The target was a bacterial DUF7669 domain-containing protein, possibly just one domain of it.

Target sequence: MGAKEEVLAAAKIVIKSRGINEFAVGEVIQYMQKNKTKYKEPTIRSQIVSRCCVNSPKHHDDQYKYFKRIRKNTYKILEF

Starting antibody Fv, with its heavy chain (HC) and light chain (LC) each numbered sequentially: VH: QVQLVQSGAEVKKPGASVKVSCKASGYTFTSAEMHWVRQAPGQGLEWMGEIEPSKGFTNYNEKFKSRVTMTRDTSTSTVYMELSSLRSEDTAVYYCARLRRKSGLDLWGQGTTVTVSS VL: DIQMTQSPSSLSASVGDRVTITCRASQGIRDFLAWYQQKPGKAPKLLIYSASKLYTGVPSRFSGSGSGTDFTFTISSLQPEDIATYYCQQDFLFPFTFGQGTKLEIK

This is the structural model for those sequences.
Amino acid sequence: MGAKEEVLAAAKIVIKSRGINEFAVGEVIQYMQKNKTKYKEPTIRSQIVSRCCVNSPKHHDDQYKYFKRIRKNTYKILEF
Amino acid sequence: QVQLVQSGAEVKKPGASVKVSCKASGYTFTSAEMHWVRQAPGQGLEWMGEIEPSKGFTNYNEKFKSRVTMTRDTSTSTVYMELSSLRSEDTAVYYCARLRRKSGLDLWGQGTTVTVSS
Amino acid sequence: DIQMTQSPSSLSASVGDRVTITCRASQGIRDFLAWYQQKPGKAPKLLIYSASKLYTGVPSRFSGSGSGTDFTFTISSLQPEDIATYYCQQDFLFPFTFGQGTKLEIK
């Protein structure tokens, strides 16, 4: 399972425990670290805020459409 | 026929609640988000929030967060929007509208007029 | 919240005229902008999404352009059935917000 897939799976678990489709980057990082991920925090952060985020500050042609930023440090899941 | 059909007009007193339904047909109900937008008489459009129908997750405009609840029933392909503690300024036409990924609000219900008067 | 400012608020034009409406966002929204047409007593209809993409079934006289903060909506040759109020809307961040509207009338 690659970084983007692990990040998506973690985000789904985080929002399920809250009952709303909103998460902060730190919540996903904390969950993944608690579950002994092989990925470092900067990699996880980059996946959420850039590579997997449709409205990141820079457009990426190879971007995965997993997340959307909806407010400061607040993201929603687009793909369940 | 792809459509969203809303419940009929409501007249309410201040302090009451209203629950508007929006039934989807002609497309896969769980494949798209449902948004709610209202329009006060002679005014522009105001986004209230959204619901993801497969899981029931919601996001609300902070303006309404304390008074709005959105739910859905997948067995009837219907979403509901309930607004409580109604005030006269909540008098508006309430629309449900479908959002497919990055294609704008491309399907709208006919609107439900809610009138709040003493 | 991202504020959307439309210009002009109302407009009179003749059949066949080129009509231009502008929309300005209070911060950059890339191309996360849509245009809607609303006739009296009716729900809005989507015309343009992603700033410049024409929605299916919408006549080609309608177009959109722009990116970032400044957006333009154009009707290349005004038809009588284009009498309506037009709204821009950003879908970049929550809450989604609409412009104040531009009421278009025929001279």

All structures and binding effects described here came from computation, not from measurement.

The first design put asparagine in place of HC Arg101. It was predicted to bind about as strongly as the starting antibody. The arginine, in CDR-H3, had rested against target Lys65, whereas the shorter asparagine made no lasting contact. That pairing of positively charged side chains had apparently been worth little. The starting antibody remained the current lead.

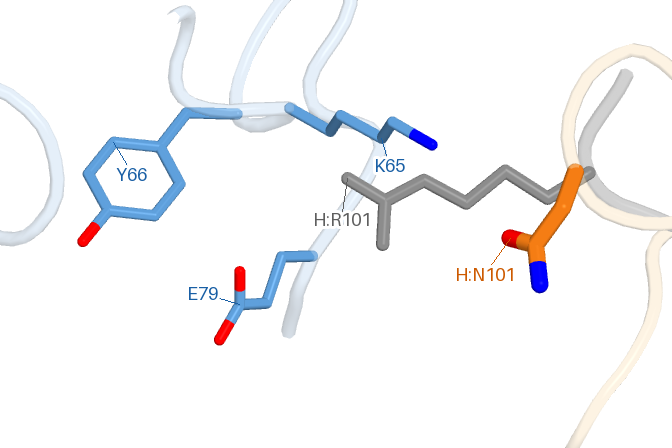
Asparagine in place of HC Arg101 near target Lys65, Tyr66 and Glu79, with the old side chain gray, the new one orange and target residues blue. Only one of the repeated predictions is pictured each time, with dashes for its possible hydrogen bonds; the text counts only contacts that most of the models share.

With methionine in place of HC Glu33, glutamine in place of HC Phe57 and aspartate in place of HC Arg101, predicted affinity was far lower than the current lead's. No reliable pose emerged. Glu33 had formed a salt bridge with target Lys76, which neutral methionine could not reproduce, and Phe57 had covered target Ile15, Gly19, Ile20, Asn21 and Phe80. Either loss could have mattered, as could the charge reversal at HC 101.

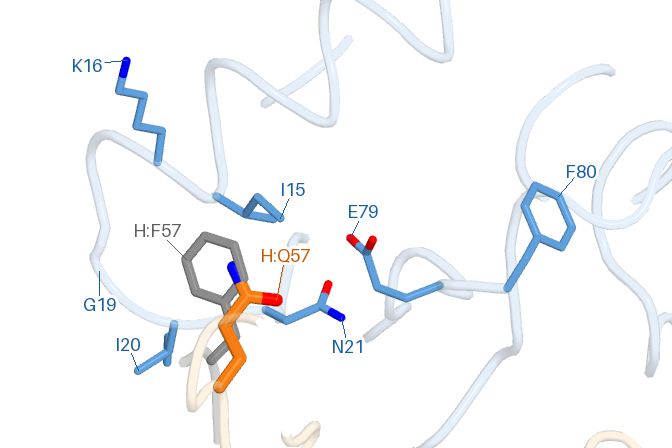
Glutamine in place of HC Phe57, with target Ile15, Lys16, Gly19, Ile20, Asn21, Glu79 and Phe80.

Grafting on leucine in place of HC Glu33, asparagine in place of LC Arg30 and glycine in place of LC Phe94 greatly loosened the modelled grip. The complex could not be placed with confidence. Besides the Glu33 salt bridge, these swaps removed an arginine that had hydrogen-bonded to target His59 and the backbone of Val54 and Ser56, and a ring that had lain against target Ile70 and Lys76. No single swap could be blamed.

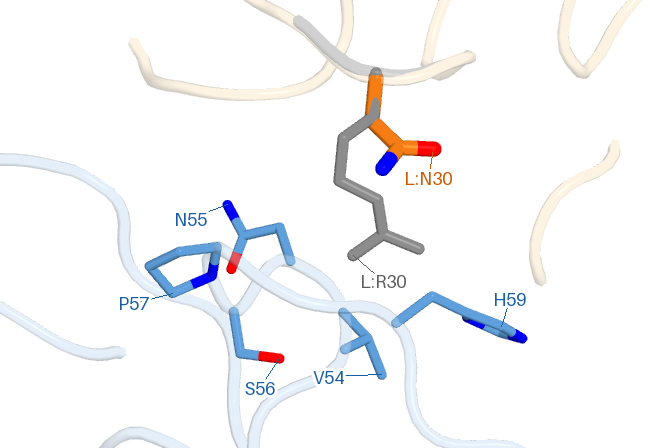
Asparagine in place of LC Arg30, overlaid on the earlier design's pose, with target Val54, Asn55, Ser56, Pro57 and His59.

The next design carried only aspartate in place of LC Leu93. It was predicted to bind far more weakly than the current lead, and had no dependable pose. The leucine, in CDR-L3, had nestled against target Arg69 and Ile70. An acid beside an arginine can look attractive, but much of an arginine side chain is hydrocarbon, and this spot seemed to need nonpolar contact.

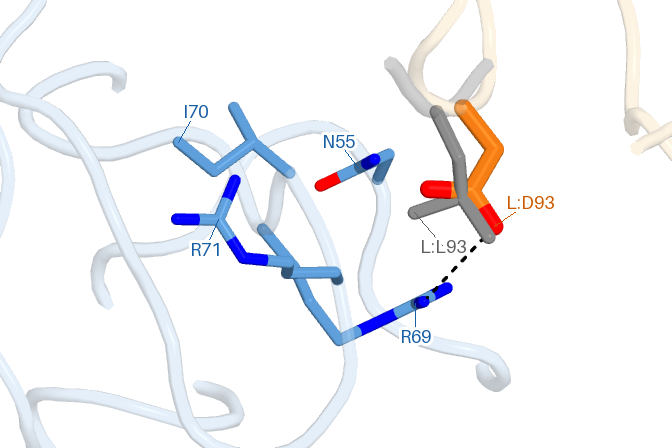
Aspartate in place of LC Leu93, with target Asn55, Arg69, Ile70 and Arg71.

For a design with tryptophan in place of HC Glu52, leucine in place of LC Phe32 and lysine in place of LC Phe92, computed affinity was far lower. Its binding mode was left unresolved. Glu52 had touched target Phe80, and both phenylalanines had leaned on target Asn55. Crowding by tryptophan or the loss of aromatic contact might have explained the drop, but these effects could not be separated.

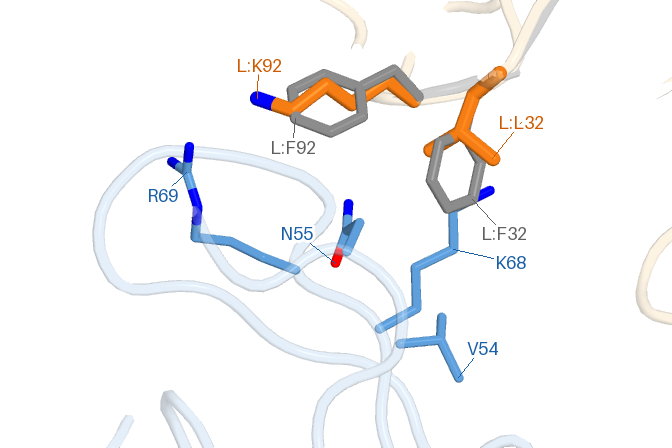
Lysine in place of LC Phe92 and leucine in place of LC Phe32, overlaid on the earlier design's pose, with target Val54, Asn55, Lys68 and Arg69.

Introducing asparagine in place of HC Glu52 tightened the predicted grip. Where the glutamate in CDR-H2 had pressed on target Phe80, asparagine only grazed it, and HC Asn59 gained a hydrogen bond to target Glu22. Removing a charge from beside a nonpolar ring may have lowered the cost of shedding water on binding. This design became the current lead.

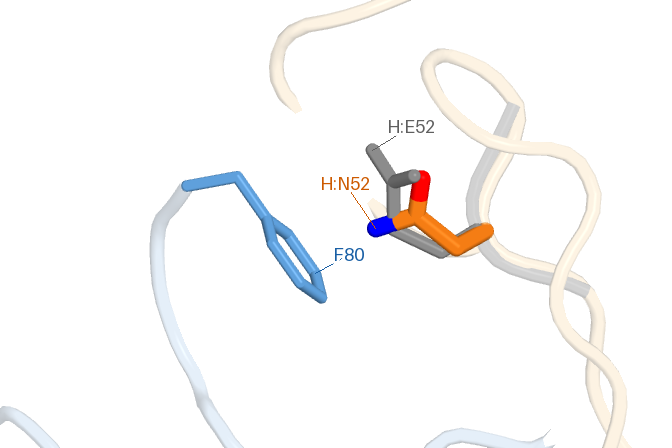
Asparagine in place of HC Glu52, with target Phe80.

Threonine in place of HC Asn59, lysine in place of HC Arg101 and valine in place of LC Phe92 were evaluated together. This binder was expected to bind far more weakly than the current lead, and yielded no trustworthy pose. The swaps disturbed separate sites: Asn59 had bonded to target Glu22, Arg101 had bonded to the backbone of target Lys65 while touching Lys65 and Leu78, and Phe92 had rested on target Asn55. Which mattered most was unclear.

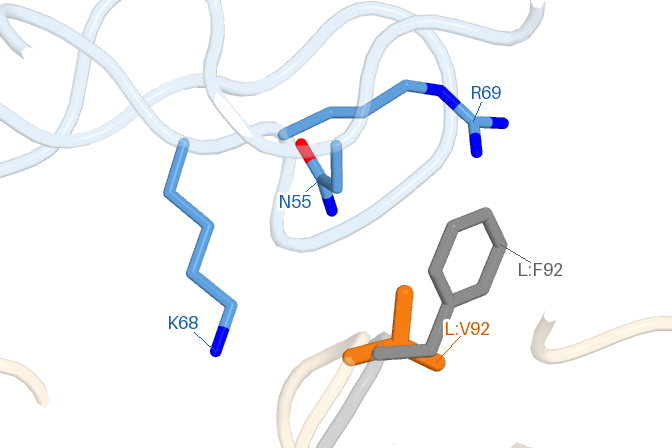
Valine in place of LC Phe92, with target Asn55, Lys68 and Arg69.

With isoleucine in place of LC Phe92 as the only swap, predicted affinity was lower than the current lead's. Both residues touched target Asn55 and hydrogen-bonded to it through their backbone, so the contacts alone did not explain the decline. A flat ring may have fitted against the asparagine better than a branched side chain did.

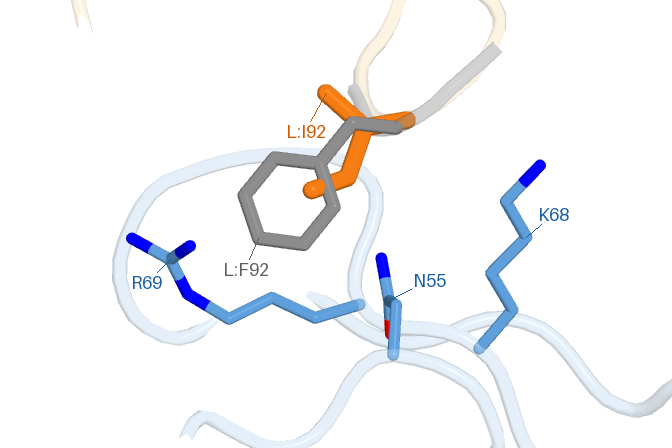
Isoleucine in place of LC Phe92, with target Asn55, Lys68 and Arg69.

Putting valine in place of LC Leu93 loosened the modelled grip. Valine still met target Ile70 but no longer reached Arg69. Being nonpolar was apparently not enough here, and leucine's extra length seemed to count as well.

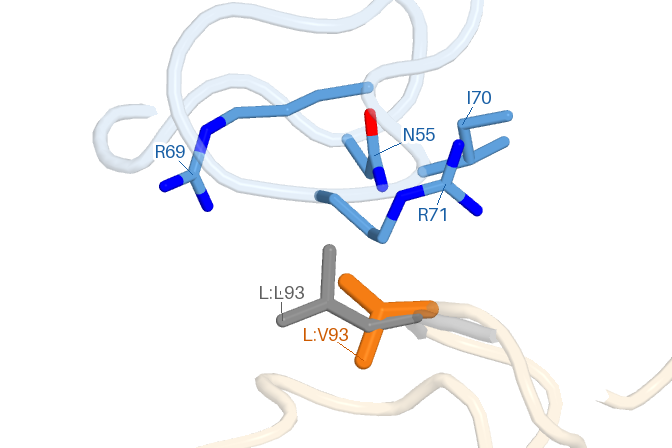
Valine in place of LC Leu93, with target Asn55, Arg69, Ile70 and Arg71.

Another design had leucine in place of HC Phe57. It was predicted to bind more strongly than the current lead. Leucine gave up target Ile15 but kept Gly19, Ile20, Asn21 and Phe80. Next door, HC Thr58 gained a backbone-to-backbone hydrogen bond with target Asn21, while HC Asn59 lost its bond to target Glu22. The smaller side chain may have let the main chains settle together. This became the current lead, with HC Asn52 retained.

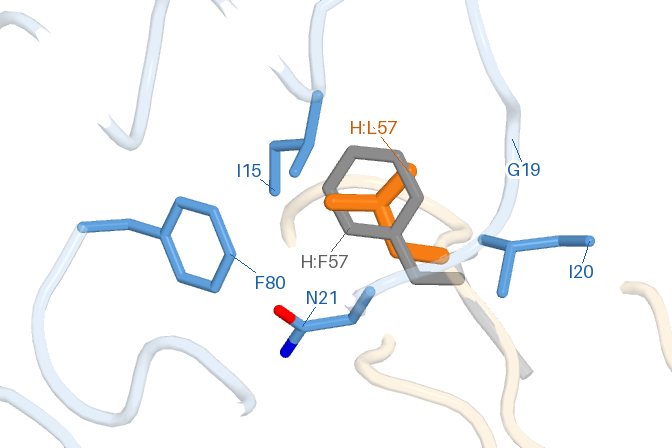
Leucine in place of HC Phe57, with target Ile15, Gly19, Ile20, Asn21 and Phe80.

With lysine in place of LC Leu93, computed affinity was far lower than the current lead's. No convincing pose remained. Lysine would have brought a positive charge next to target Arg69, where leucine had offered a nonpolar surface. Since aspartate had also fared badly, the trouble probably went beyond the sign of the charge.

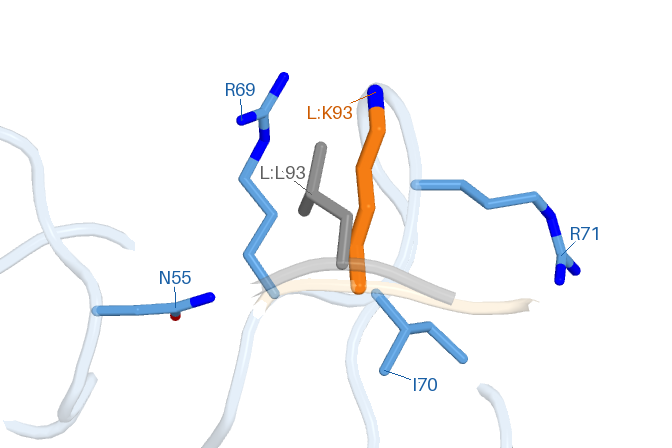
Lysine in place of LC Leu93, with target Asn55, Arg69, Ile70 and Arg71.

Grafting glutamine in place of LC Leu93 onto the current lead greatly loosened its predicted grip. Glutamine touched target Ile70 but lost Arg69, just as valine had, yet the penalty was larger. This suggested that even an uncharged polar group was costly here, perhaps because it left water without finding a hydrogen-bond partner.

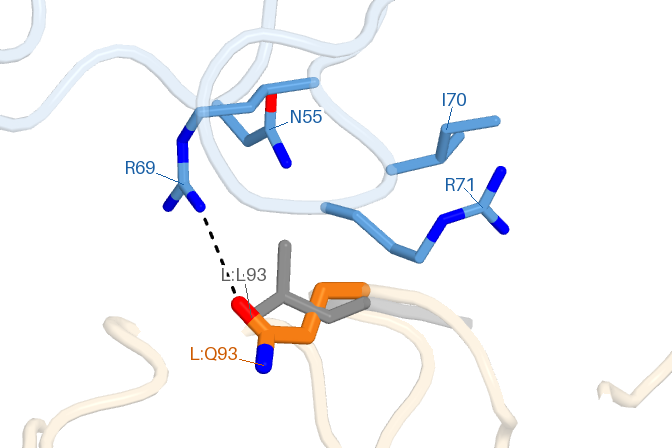
Glutamine in place of LC Leu93, with target Asn55, Arg69, Ile70 and Arg71.

Valine in place of HC Thr58 came next. This binder was expected to bind more strongly than the current lead. Both residues paired their backbone with that of target Gly19 and Asn21, but valine lacked the hydroxyl that had also bonded to the Gly19 backbone. The contacts thus gave no clear reason for the gain. Valine has threonine's shape and favors an extended backbone, so it may have supported the pairing with less water to shed. The swap was carried forward into the current lead.

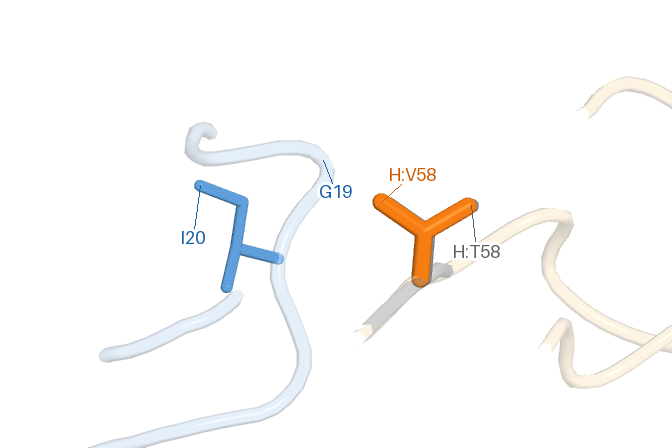
Valine in place of HC Thr58, with target Gly19 and Ile20.

For a design with asparagine in place of HC Lys55, lysine in place of HC Arg101 and asparagine in place of LC Asp31, predicted affinity was higher than the current lead's. Arg101 had by then only brushed target Lys65 and Leu78, whereas Lys101 formed a salt bridge with target Glu79. HC Lys102 also lost a close, like-charge contact with target Lys65. The new HC Asn55 made less contact with target Phe80 than the lysine had, and neither residue at LC 31 steadily touched the target. Better charge pairing was a plausible explanation, though no swap was isolated and Lys101 had also appeared in a much poorer combination. All three swaps joined the current lead.

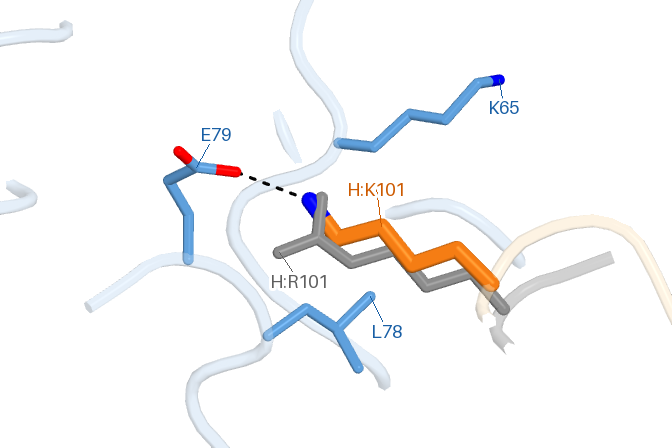
Lysine in place of HC Arg101, with target Lys65, Leu78 and Glu79.

Introducing glutamate in place of LC Phe32 greatly loosened the modelled grip. The ring, in CDR-L1, had lain against target Asn55 and Lys68. Glutamate made no lasting contact, not even a salt bridge with that lysine, and HC Leu57 lost touch with target Phe80. So distant a change suggested that the binder had shifted as a whole.

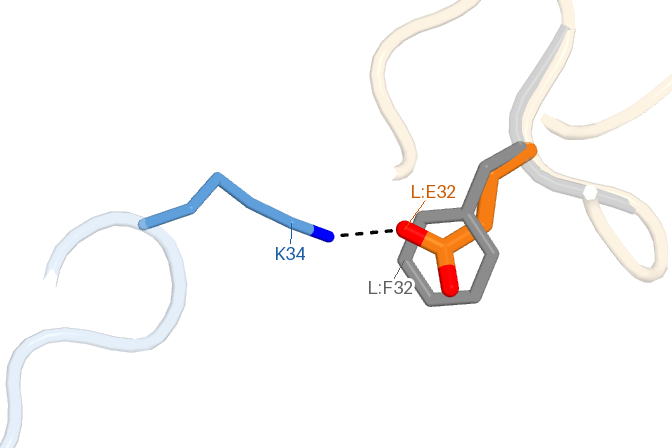
Glutamate in place of LC Phe32, with the old binder overlaid on the new pose and target Lys34 shown.

A design with serine in place of LC Phe32 was predicted to bind more weakly than the current lead. Serine also failed to hold target Asn55 and Lys68, and LC Arg30 lost its bond to the backbone of target Val54, although HC Val58 gained contact with target Ile20. Losing the ring seemed costly in itself, and glutamate's charge may have added to that cost.

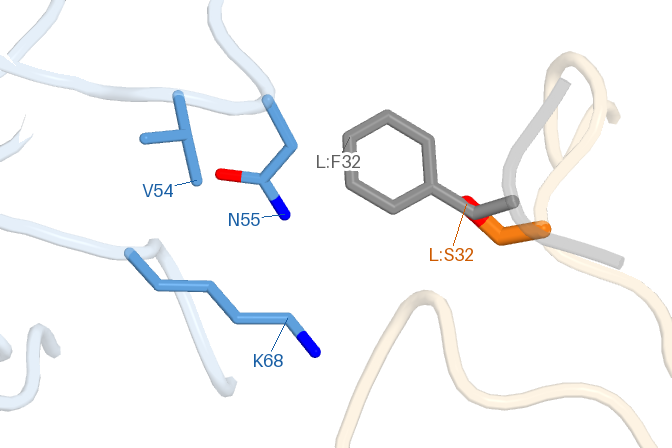
Serine in place of LC Phe32, with target Val54, Asn55 and Lys68.

The best design overall therefore carried HC Asn52, Asn55, Leu57, Val58 and Lys101, together with LC Asn31. It was predicted to bind far more strongly than the starting antibody, with a confidently modelled interface.

Final sequences: VH: QVQLVQSGAEVKKPGASVKVSCKASGYTFTSAEMHWVRQAPGQGLEWMGEINPSNGLVNYNEKFKSRVTMTRDTSTSTVYMELSSLRSEDTAVYYCARLRKKSGLDLWGQGTTVTVSS VL: DIQMTQSPSSLSASVGDRVTITCRASQGIRNFLAWYQQKPGKAPKLLIYSASKLYTGVPSRFSGSGSGTDFTFTISSLQPEDIATYYCQQDFLFPFTFGQGTKLEIK

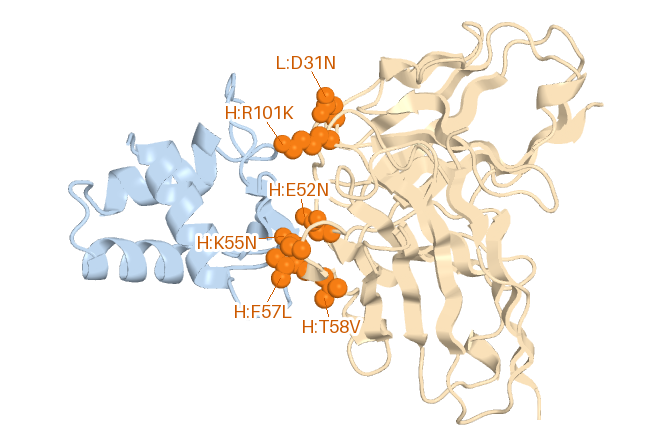
The whole final complex, with the target pale blue, the binder pale orange and side chains that differ from the start shown as orange spheres.

For this target, the predictions favored keeping the light chain's nonpolar core: leucine at LC 93 against target Arg69 and Ile70, and phenylalanines at LC 32 and LC 92 against target Asn55, with Phe32 also meeting Lys68. Around these, LC Arg30 bonded to the backbone of target Val54 and Ser56, the LC Asp91 backbone bonded to target Lys68, and LC Phe94 contacted target Ile70 and Lys76, though none was tested alone.

On the heavy chain, the predictions favored a small neutral residue such as asparagine at HC 52 near target Phe80, leucine at HC 57, and valine at HC 58 pairing its backbone with target Gly19 and Asn21, beside the bond from HC Asn59 to the Asn21 backbone. Charges appeared useful where they had definite partners, with HC Glu33 and Glu50 meeting target Lys76 and HC Lys101 meeting target Glu79, although their separate contributions were not established. The swaps to avoid, as modelled, were charged, polar or shorter residues at LC 93 and loss of the ring at LC 32 or LC 92, even where a nearby positive charge on the target seemed to invite an acid.